The site on this target, a HIT domain-containing protein from Pseudomonadota, poses a problem of mixed chemistry. Tryptophan and proline rings lie among polar groups, with acidic side chains on a strand and a loop and an arginine on a helix. A binder has to cover the nonpolar surface while accommodating charges of both signs.

Target sequence: MTLNEALNDEGSAAPAADLPAGADTPVAEANCPLCATPGGDWVFNCSKFRVIEALDPEYPGFLRLIWNDHVREFSDLSREDRMLCMDAVVLLEQFVLRVFKADKANIATLGNVVPHLHWHVIPRFTDDKHFPAPVWATAKPGISLSPRQQLVLDSKPKWMQVLRAELHKAFPN

Starting minibinder, 66 residues: MIKQEIERQVESLKFIAKRFSLEQFEKYLKKFKDFKEEIEDEEDLEFYEEALKEVEEILEELKKKQ

Structure prediction before any mutation:
């Protein structure tokens, strides 16, 4: 699943074999893939949210923060939970900038197909497949992973342990 | 550091067991089993084996609920 497909049709990023009829239609809560599955390669959980790696082949280190309970919009959270959520998103942003040496982080909720609150945190590099365009734009032809993207892919066991440790320290409950 | 990582992975497996399917638990249990190959220290391996026993008991409990 490319990042572009994930952002434009989040139902196809969830287990694609489970898409209901009319695949461009929002998934009902009873069939929500983020209620039914962790949503990606597991990084961290606390009582309120979890973090996964999306495993997007075009964007190594693409992280998602997923609210554990089925909540549609960010404003549906209490003030306290909104602040907790934003603290976690900031930690992920700072991690991708510091550890992956990304040139920018892209942060978005979206959620049109899977209306279960989740945050995309996407490391962007000036030589990535879409830069400076959004990740949902037409990809540049003939571009493979950049050297820094390849390093993120190759060093995953190490940075995963560091990220887990930082999240556990910041969010012990 | 290895023991703390083992503890973090066990905590995640317990969370998965509470909220997701047996299929999802088995998927992440496989990742925990693969992690054994990164453990060289004998004391850390003993800690891992005790943790593995605990999570395999959880697996058996989940299978009974099927």
């Amino acid at each position: 699943m490319t990042l572009n497909e994930a952002l434009n049709d989040e139902g196809s990023a969830a287990p694609a074999a489970d898409l209901p009829a009319g695949a461009d239609t929002p998934v009902a809560e009873a069939n929500c893939p983020l209620c039914a599955t962790p949503g990606g390669d597991w990084v961290f959980n606390c009582s309120k949210f979890r973090v996964i790696e999306a495993l997007d082949p075009e964007y190594p280190g693409f992280l998602r923060l997923i609210w554990n309970d089925h909540v549609r919009e960010f404003s549906d959270l209490s003030r306290e939970d909104r602040m907790l959520c934003m603290d976690a998103v900031v930690l992920l942003e700072q991690f991708v900038l510091r550890v992956f040496k990304a040139d920018k982080a892209n942060i978005a909720t979206l959620g049109n197909v899977v209306p279960h609150l989740h945050w995309h945190v996407i490391p962007r590099f000036t030589d990535d497949k879409h830069f400076p365009a959004p990740v949902w734009a037409t990809a540049k032809p003939g571009i493979s992973l950049s050297p820094r993207q390849q390093l993120v892919l190759d060093s995953k066991p190490k940075w995963m342990q560091v990220l887990r440790a930082e999240l556990h320290k910041a969010f012990p409950n | 550091m290895i023991k703390q990582e083992i503890e973090r992975q066990v905590e995640s497996l317990k969370f998965i067991a509470k909220r997701f399917s047996l299929e999802q638990f088995e998927k992440y249990l496989k990742k925990f089993k693969d992690f054994k190959e990164e453990i060289e220290d004998e004391e850390d391996l003993e800690f891992y084996e005790e943790a593995l026993k605990e999570v395999e008991e959880i697996l058996e409990e989940l299978k009974k609920k099927q």

On the binder's first helix, Glu5 and Arg8 meet the target helix bearing Arg164, while Ser12, Phe15 and Ile16 gather around target Trp42 and Arg19 pairs with target Asp69. Binder Phe20, in a loop, and Gln24, Tyr28 and Lys31, on the second helix, lie along the target from Cys35 to Trp42.

All structures and shifts in binding here are computed, with none measured in an experiment. Each variant makes one change to the template, the best design so far.

## Variant 1: R8K

Which direction does predicted binding move with R8K? Downward. Binder Arg8 rests against target Arg164, Ala165 and His168, whereas the lysine variant cannot be placed reliably. Keeping the positive charge is apparently not enough to stand in for arginine, and the template is unchanged.

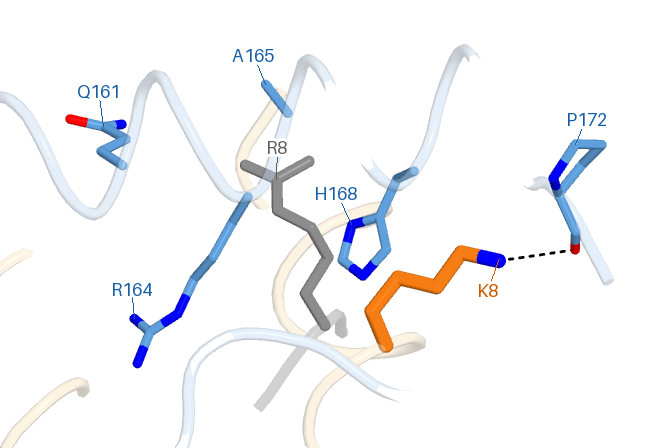
R8K near target Arg164, Ala165 and His168, with the old side chain gray, the new one orange and target residues blue. Each close-up shows one of several predicted models, with close polar atoms joined by dashes; some don't hold up in repeat predictions, and the text doesn't count them.

## Variant 2: R8Q

Is R8Q a predicted gain, loss or wash? A wash. Glutamine keeps only the contact with target His168, which suggests that this position can do without a positive charge. The template retains Arg8.

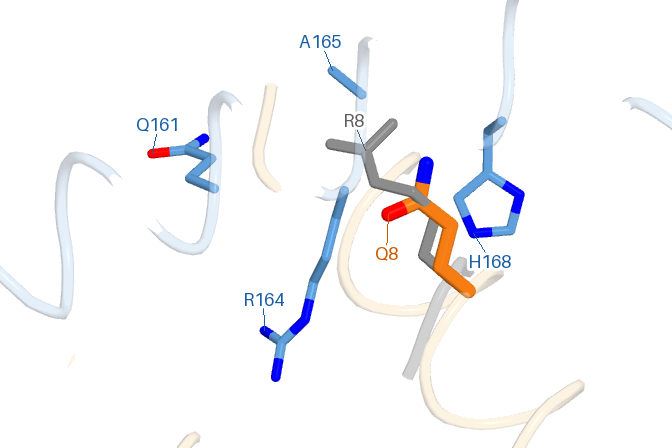
R8Q beside target Arg164, Ala165 and His168.

## Variant 3: E5D

Up, down or flat: where is computed binding after E5D? Up, by a wide margin. Like glutamate, aspartate touches target Gln161 and forms a salt bridge with Arg164. Elsewhere, binder Gln9 now meets target Arg164, and binder Tyr28 and Lys31 settle against target Asp41. The shorter side chain may let the proteins sit closer with the charge pair intact. This variant becomes the template.

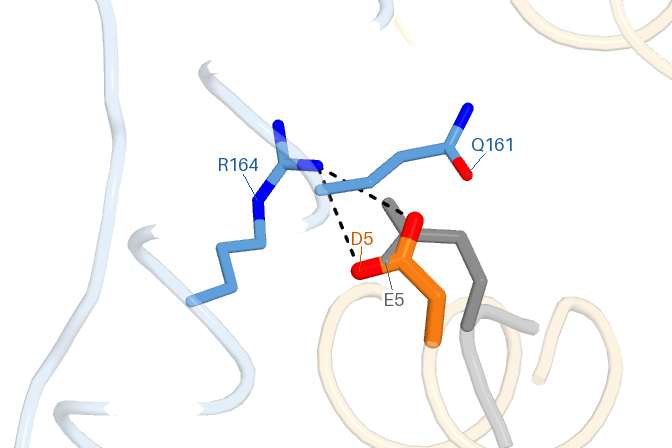
E5D with target Gln161 and Arg164.

## Variant 4: S12F

Does S12F improve modelled binding to the target? No, it weakens it. Binder Ser12 hydrogen-bonds to target Trp42 and Asn45. Phenylalanine touches both, and Pro38 too, but cannot make those bonds. The binder shifts, and despite new contacts through its Gln4 and Arg8, its Asp5 parts from target Gln161 and Arg164. The ring probably needs more room than is available, and the change is dropped.

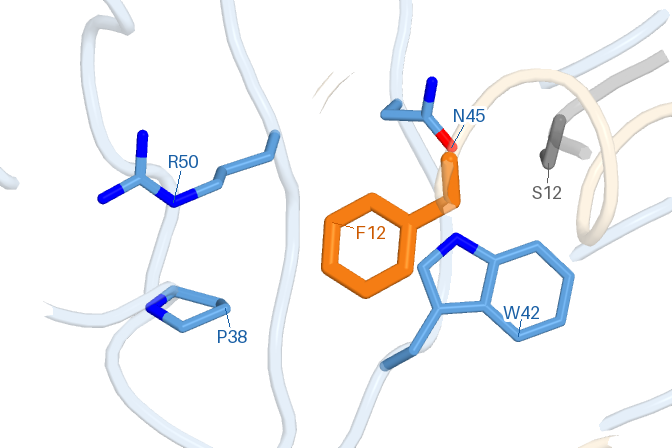
S12F among target Pro38, Trp42 and Asn45.

## Variant 5: R8I

Which way is binding expected to move with R8I? Upward. In the template, Arg8 lies against target Ala165 and His168. Isoleucine meets Arg164 and His168, and binder Phe20 gains contact with target Trp42. A compact nonpolar group plausibly suits the hydrocarbon stem of the target's arginine and the face of its histidine. R8I joins E5D in the template.

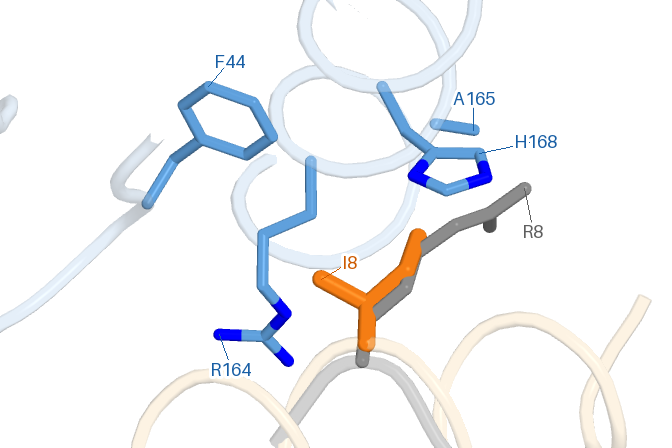
R8I near target Phe44, Arg164 and His168.

## Variant 6: I16F

Gain, loss or wash: what is predicted for I16F? A large loss. Binder Ile16 sits against target Trp42, and phenylalanine reaches Pro38 as well. However, Trp42 loses its hydrogen bond with binder Ser12 and its contacts with binder Phe15 and Phe20. The larger ring seems to disturb its neighbours, and Ile16 stays.

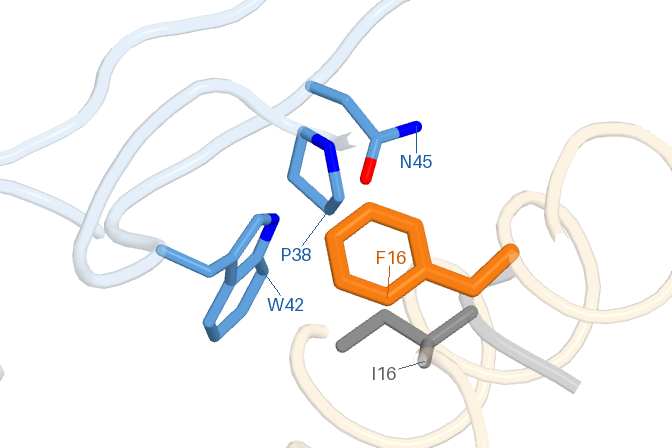
I16F beside target Pro38 and Trp42.

## Variant 7: Q9R

After Q9R, is modelled binding up, down or flat? Sharply down. Binder Gln9 is a neutral neighbour of target Arg164, while arginine brings a like charge close to it, so repulsion is a likely cause. Binder Glu38 also loses touch with target Pro157. The template keeps Gln9.

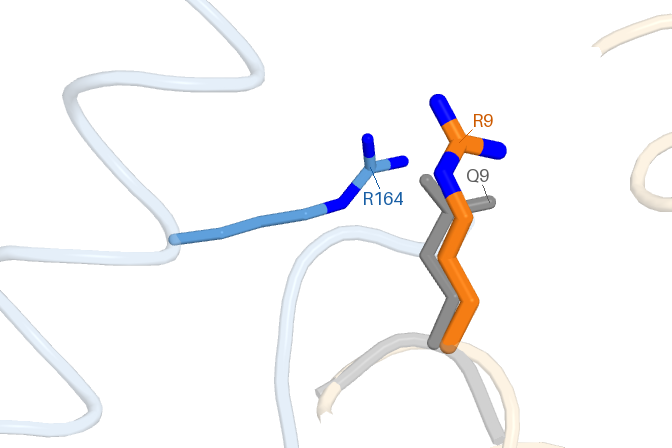
Q9R next to target Arg164.

## Variant 8: D5W

Is D5W expected to make the binder hold on better? No, predicted binding is far weaker. Binder Asp5 touches target Gln161 and pairs with Arg164, but no dependable arrangement emerges with tryptophan. Losing the charge pair and adding bulk could both contribute. Asp5 remains.

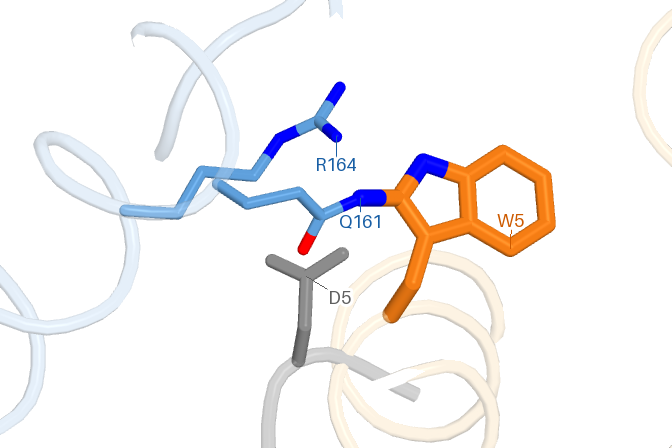
D5W with target Gln161 and Arg164.

## Variant 9: S12T

In which direction does S12T take computed binding? Steeply downward. Threonine preserves serine's hydrogen bonds to target Trp42 and Asn45, and binder Ile16 even gains contact with target Pro38, so the contacts do not explain the drop. A branch close to the backbone may fit poorly here or strain the helix. The change is not kept.

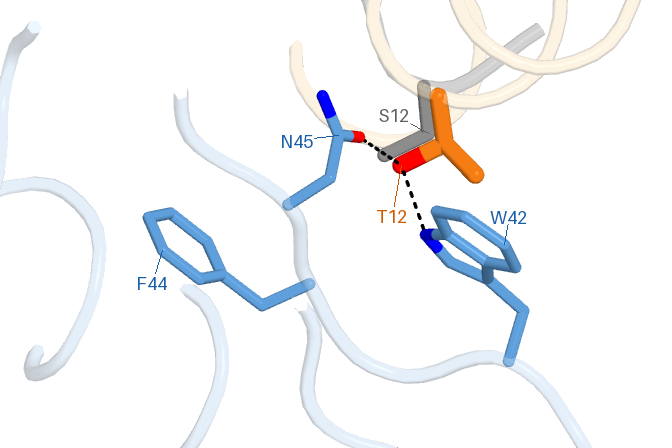
S12T near target Trp42, Phe44 and Asn45.

## Variant 10: Y28A

Does Y28A come out as a computed gain, loss or wash? A wash. Binder Tyr28 covers target Pro38, Asp41 and Trp42 and hydrogen-bonds to the backbone of Gly40. Alanine makes no lasting contact, and binder Arg19 loses its packing against target Asn68 and its salt bridge to Asp69. The contacts leave it unclear why this costs so little. The template keeps Tyr28.

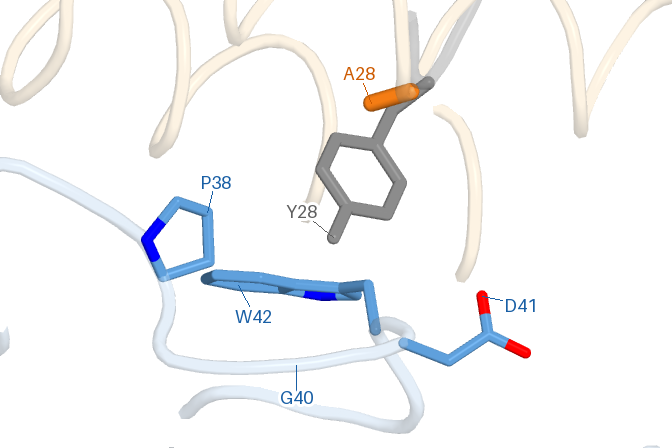
Y28A with target Pro38, Gly40, Asp41 and Trp42.

## Variant 11: F20K

Up, down or flat: how does predicted binding respond to F20K? Far down. From the binder's loop, Phe20 lies across target Ala36, Thr37, Pro38 and Trp42, while the lysine variant's placement is uncertain. A flexible, charged chain is presumably a poor cover for this largely nonpolar patch. Phe20 is retained.

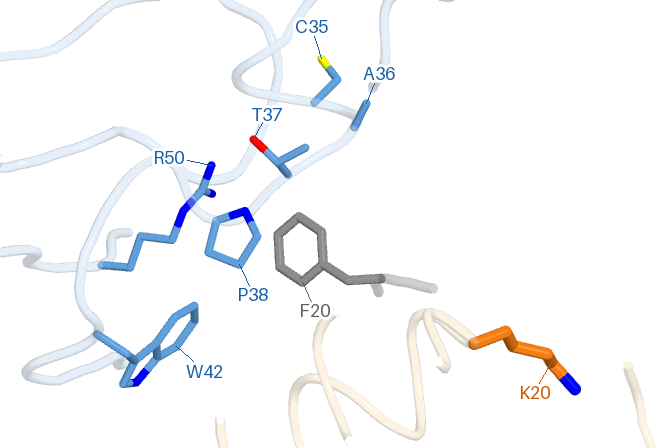
F20K, with the variant laid onto the template's pose, near target Ala36, Thr37, Pro38 and Trp42.

## Variant 12: I8D

Does I8D strengthen predicted binding? No, it weakens it greatly. Binder Ile8 nestles against target Arg164 and His168, and aspartate yields no trustworthy model of the complex. An acid might look attractive near arginine, but this position appears to reward nonpolar packing more than charge. Ile8 stays.

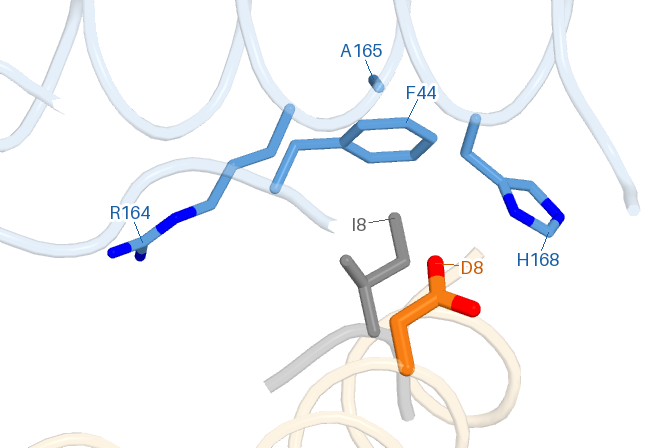
I8D near target Phe44, Arg164 and His168.

## Variant 13: Q4F

Which way does modelled binding go with Q4F? A long way down. Gln4, on the binder's first helix, only grazes target Ala165 and His168. Phenylalanine presses against both, and binder Ile16 reaches target Pro38. Yet binder Gln9, Phe20 and Glu38 lose contact with target Arg164, Trp42 and Pro157, respectively. Bulk at this edge may unsettle the wider interface, and the template stands.

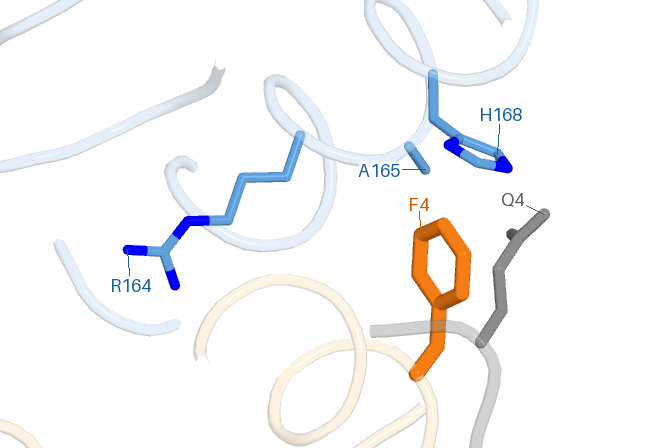
Q4F beside target Ala165 and His168.

## Variant 14: R19Y

For R19Y, is the prediction a gain, a loss or a wash? A heavy loss. Binder Arg19 touches target Pro26 and Asn68, hydrogen-bonds to the Asn68 backbone and pairs with Asp69. With tyrosine, the bound arrangement is in doubt. A neutral ring cannot form that salt bridge, which may account for the result. Arg19 is kept.

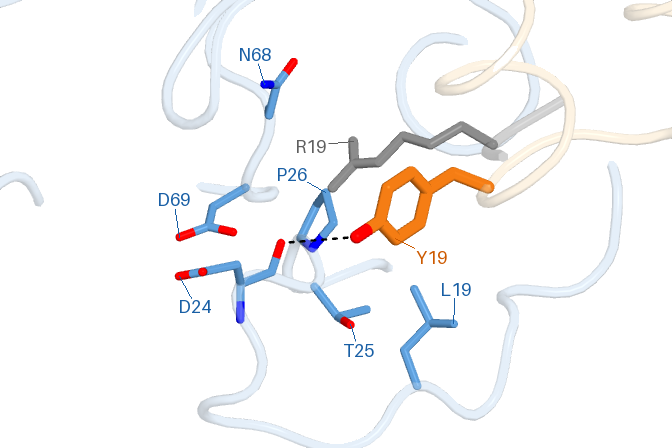
R19Y among target Pro26, Asn68 and Asp69.

## Variant 15: Q9Y

Is computed binding up, down or flat with Q9Y? Down. Where glutamine leans on target Arg164, tyrosine hydrogen-bonds to it, but binder Asp5 loses its salt bridge to that arginine. Binder Tyr28 also lets go of target Pro38 and Gly40. The new bond seems a poor trade, and Gln9 remains.

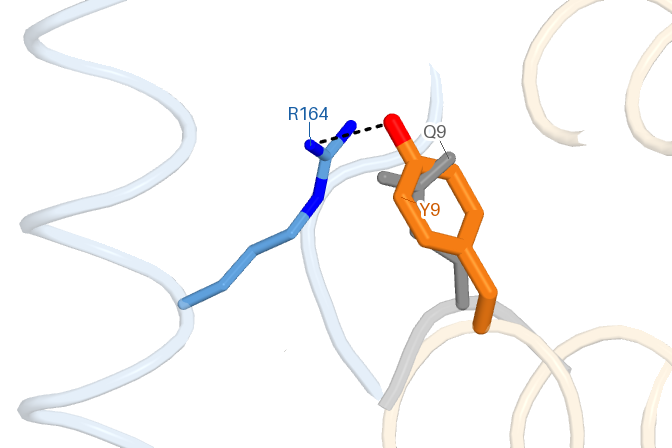
Q9Y next to target Arg164.

## Variant 16: S12G

Is the binder predicted to bind better with S12G? Yes, computed binding goes up. Glycine gives up serine's hydrogen bonds and only brushes target Trp42 and Asn45. Binder Phe15 and Phe20 leave Trp42, while Phe15 gains target Arg50 and binder Ile16 gains target Pro38. Since phenylalanine and threonine both fare worse than serine, small size may matter more here than hydrogen bonding. S12G enters the template.

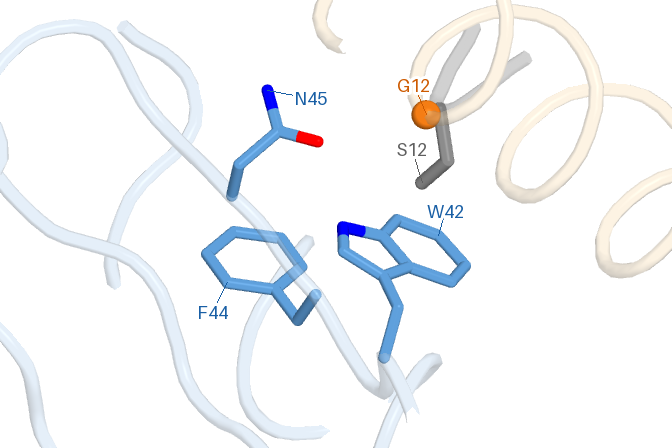
S12G near target Trp42, Phe44 and Asn45.

## Variant 17: E38Q

Should we expect a gain, a loss or a wash from E38Q? A wash in predicted binding. On the binder's second helix, glutamate and glutamine both rest against target Pro157, suggesting that this contact does not depend on charge. The template keeps Glu38.

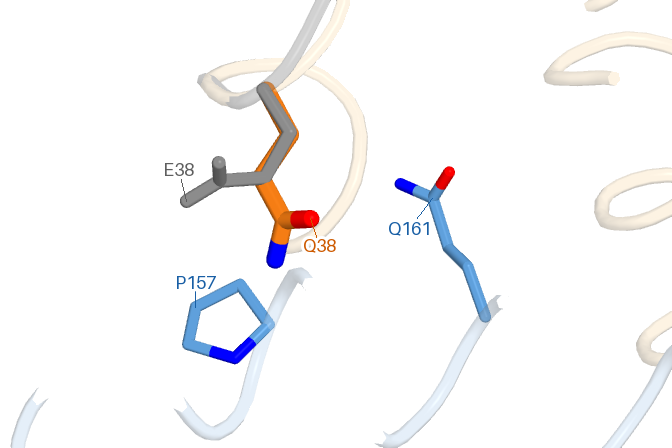
E38Q with target Pro157 and Gln161.

## What the predictions favor

The best design overall carries E5D, R8I and S12G. It is predicted to bind far better than the starting design, and its interface is modelled with confidence.

Final sequence: MIKQDIEIQVEGLKFIAKRFSLEQFEKYLKKFKDFKEEIEDEEDLEFYEEALKEVEEILEELKKKQ

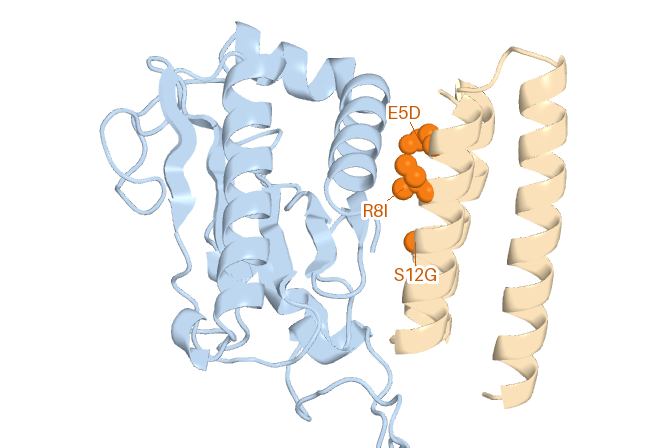
The whole final complex, with the target pale blue, the binder pale orange and the changes E5D, R8I and S12G as orange spheres.

Against the target's helix, the predictions favor a short acid at binder position 5 to pair with target Arg164, a compact nonpolar side chain at 8 and neutral glutamine at 9. Facing target Trp42 and Asn45, they favor glycine at binder position 12, with isoleucine preferred to phenylalanine at 16. Along the target's loops, they favor binder Arg19 for target Asp69 and binder Phe20 for the patch around target Pro38.

Binder Phe15, Gln24 and Lys31 also line the interface, though no variant tests them. Binder position 28 tolerates alanine and position 38 glutamine, with no predicted benefit.

The changes to avoid in the binder are added aromatic bulk at 4, 5, 9, 12, 16 or 19, threonine at 12, lysine or aspartate at 8, and positive charge at 9 or 20. Overall, the predictions favor compact side chains along the first helix that leave the salt bridges to target Arg164 and Asp69 in place.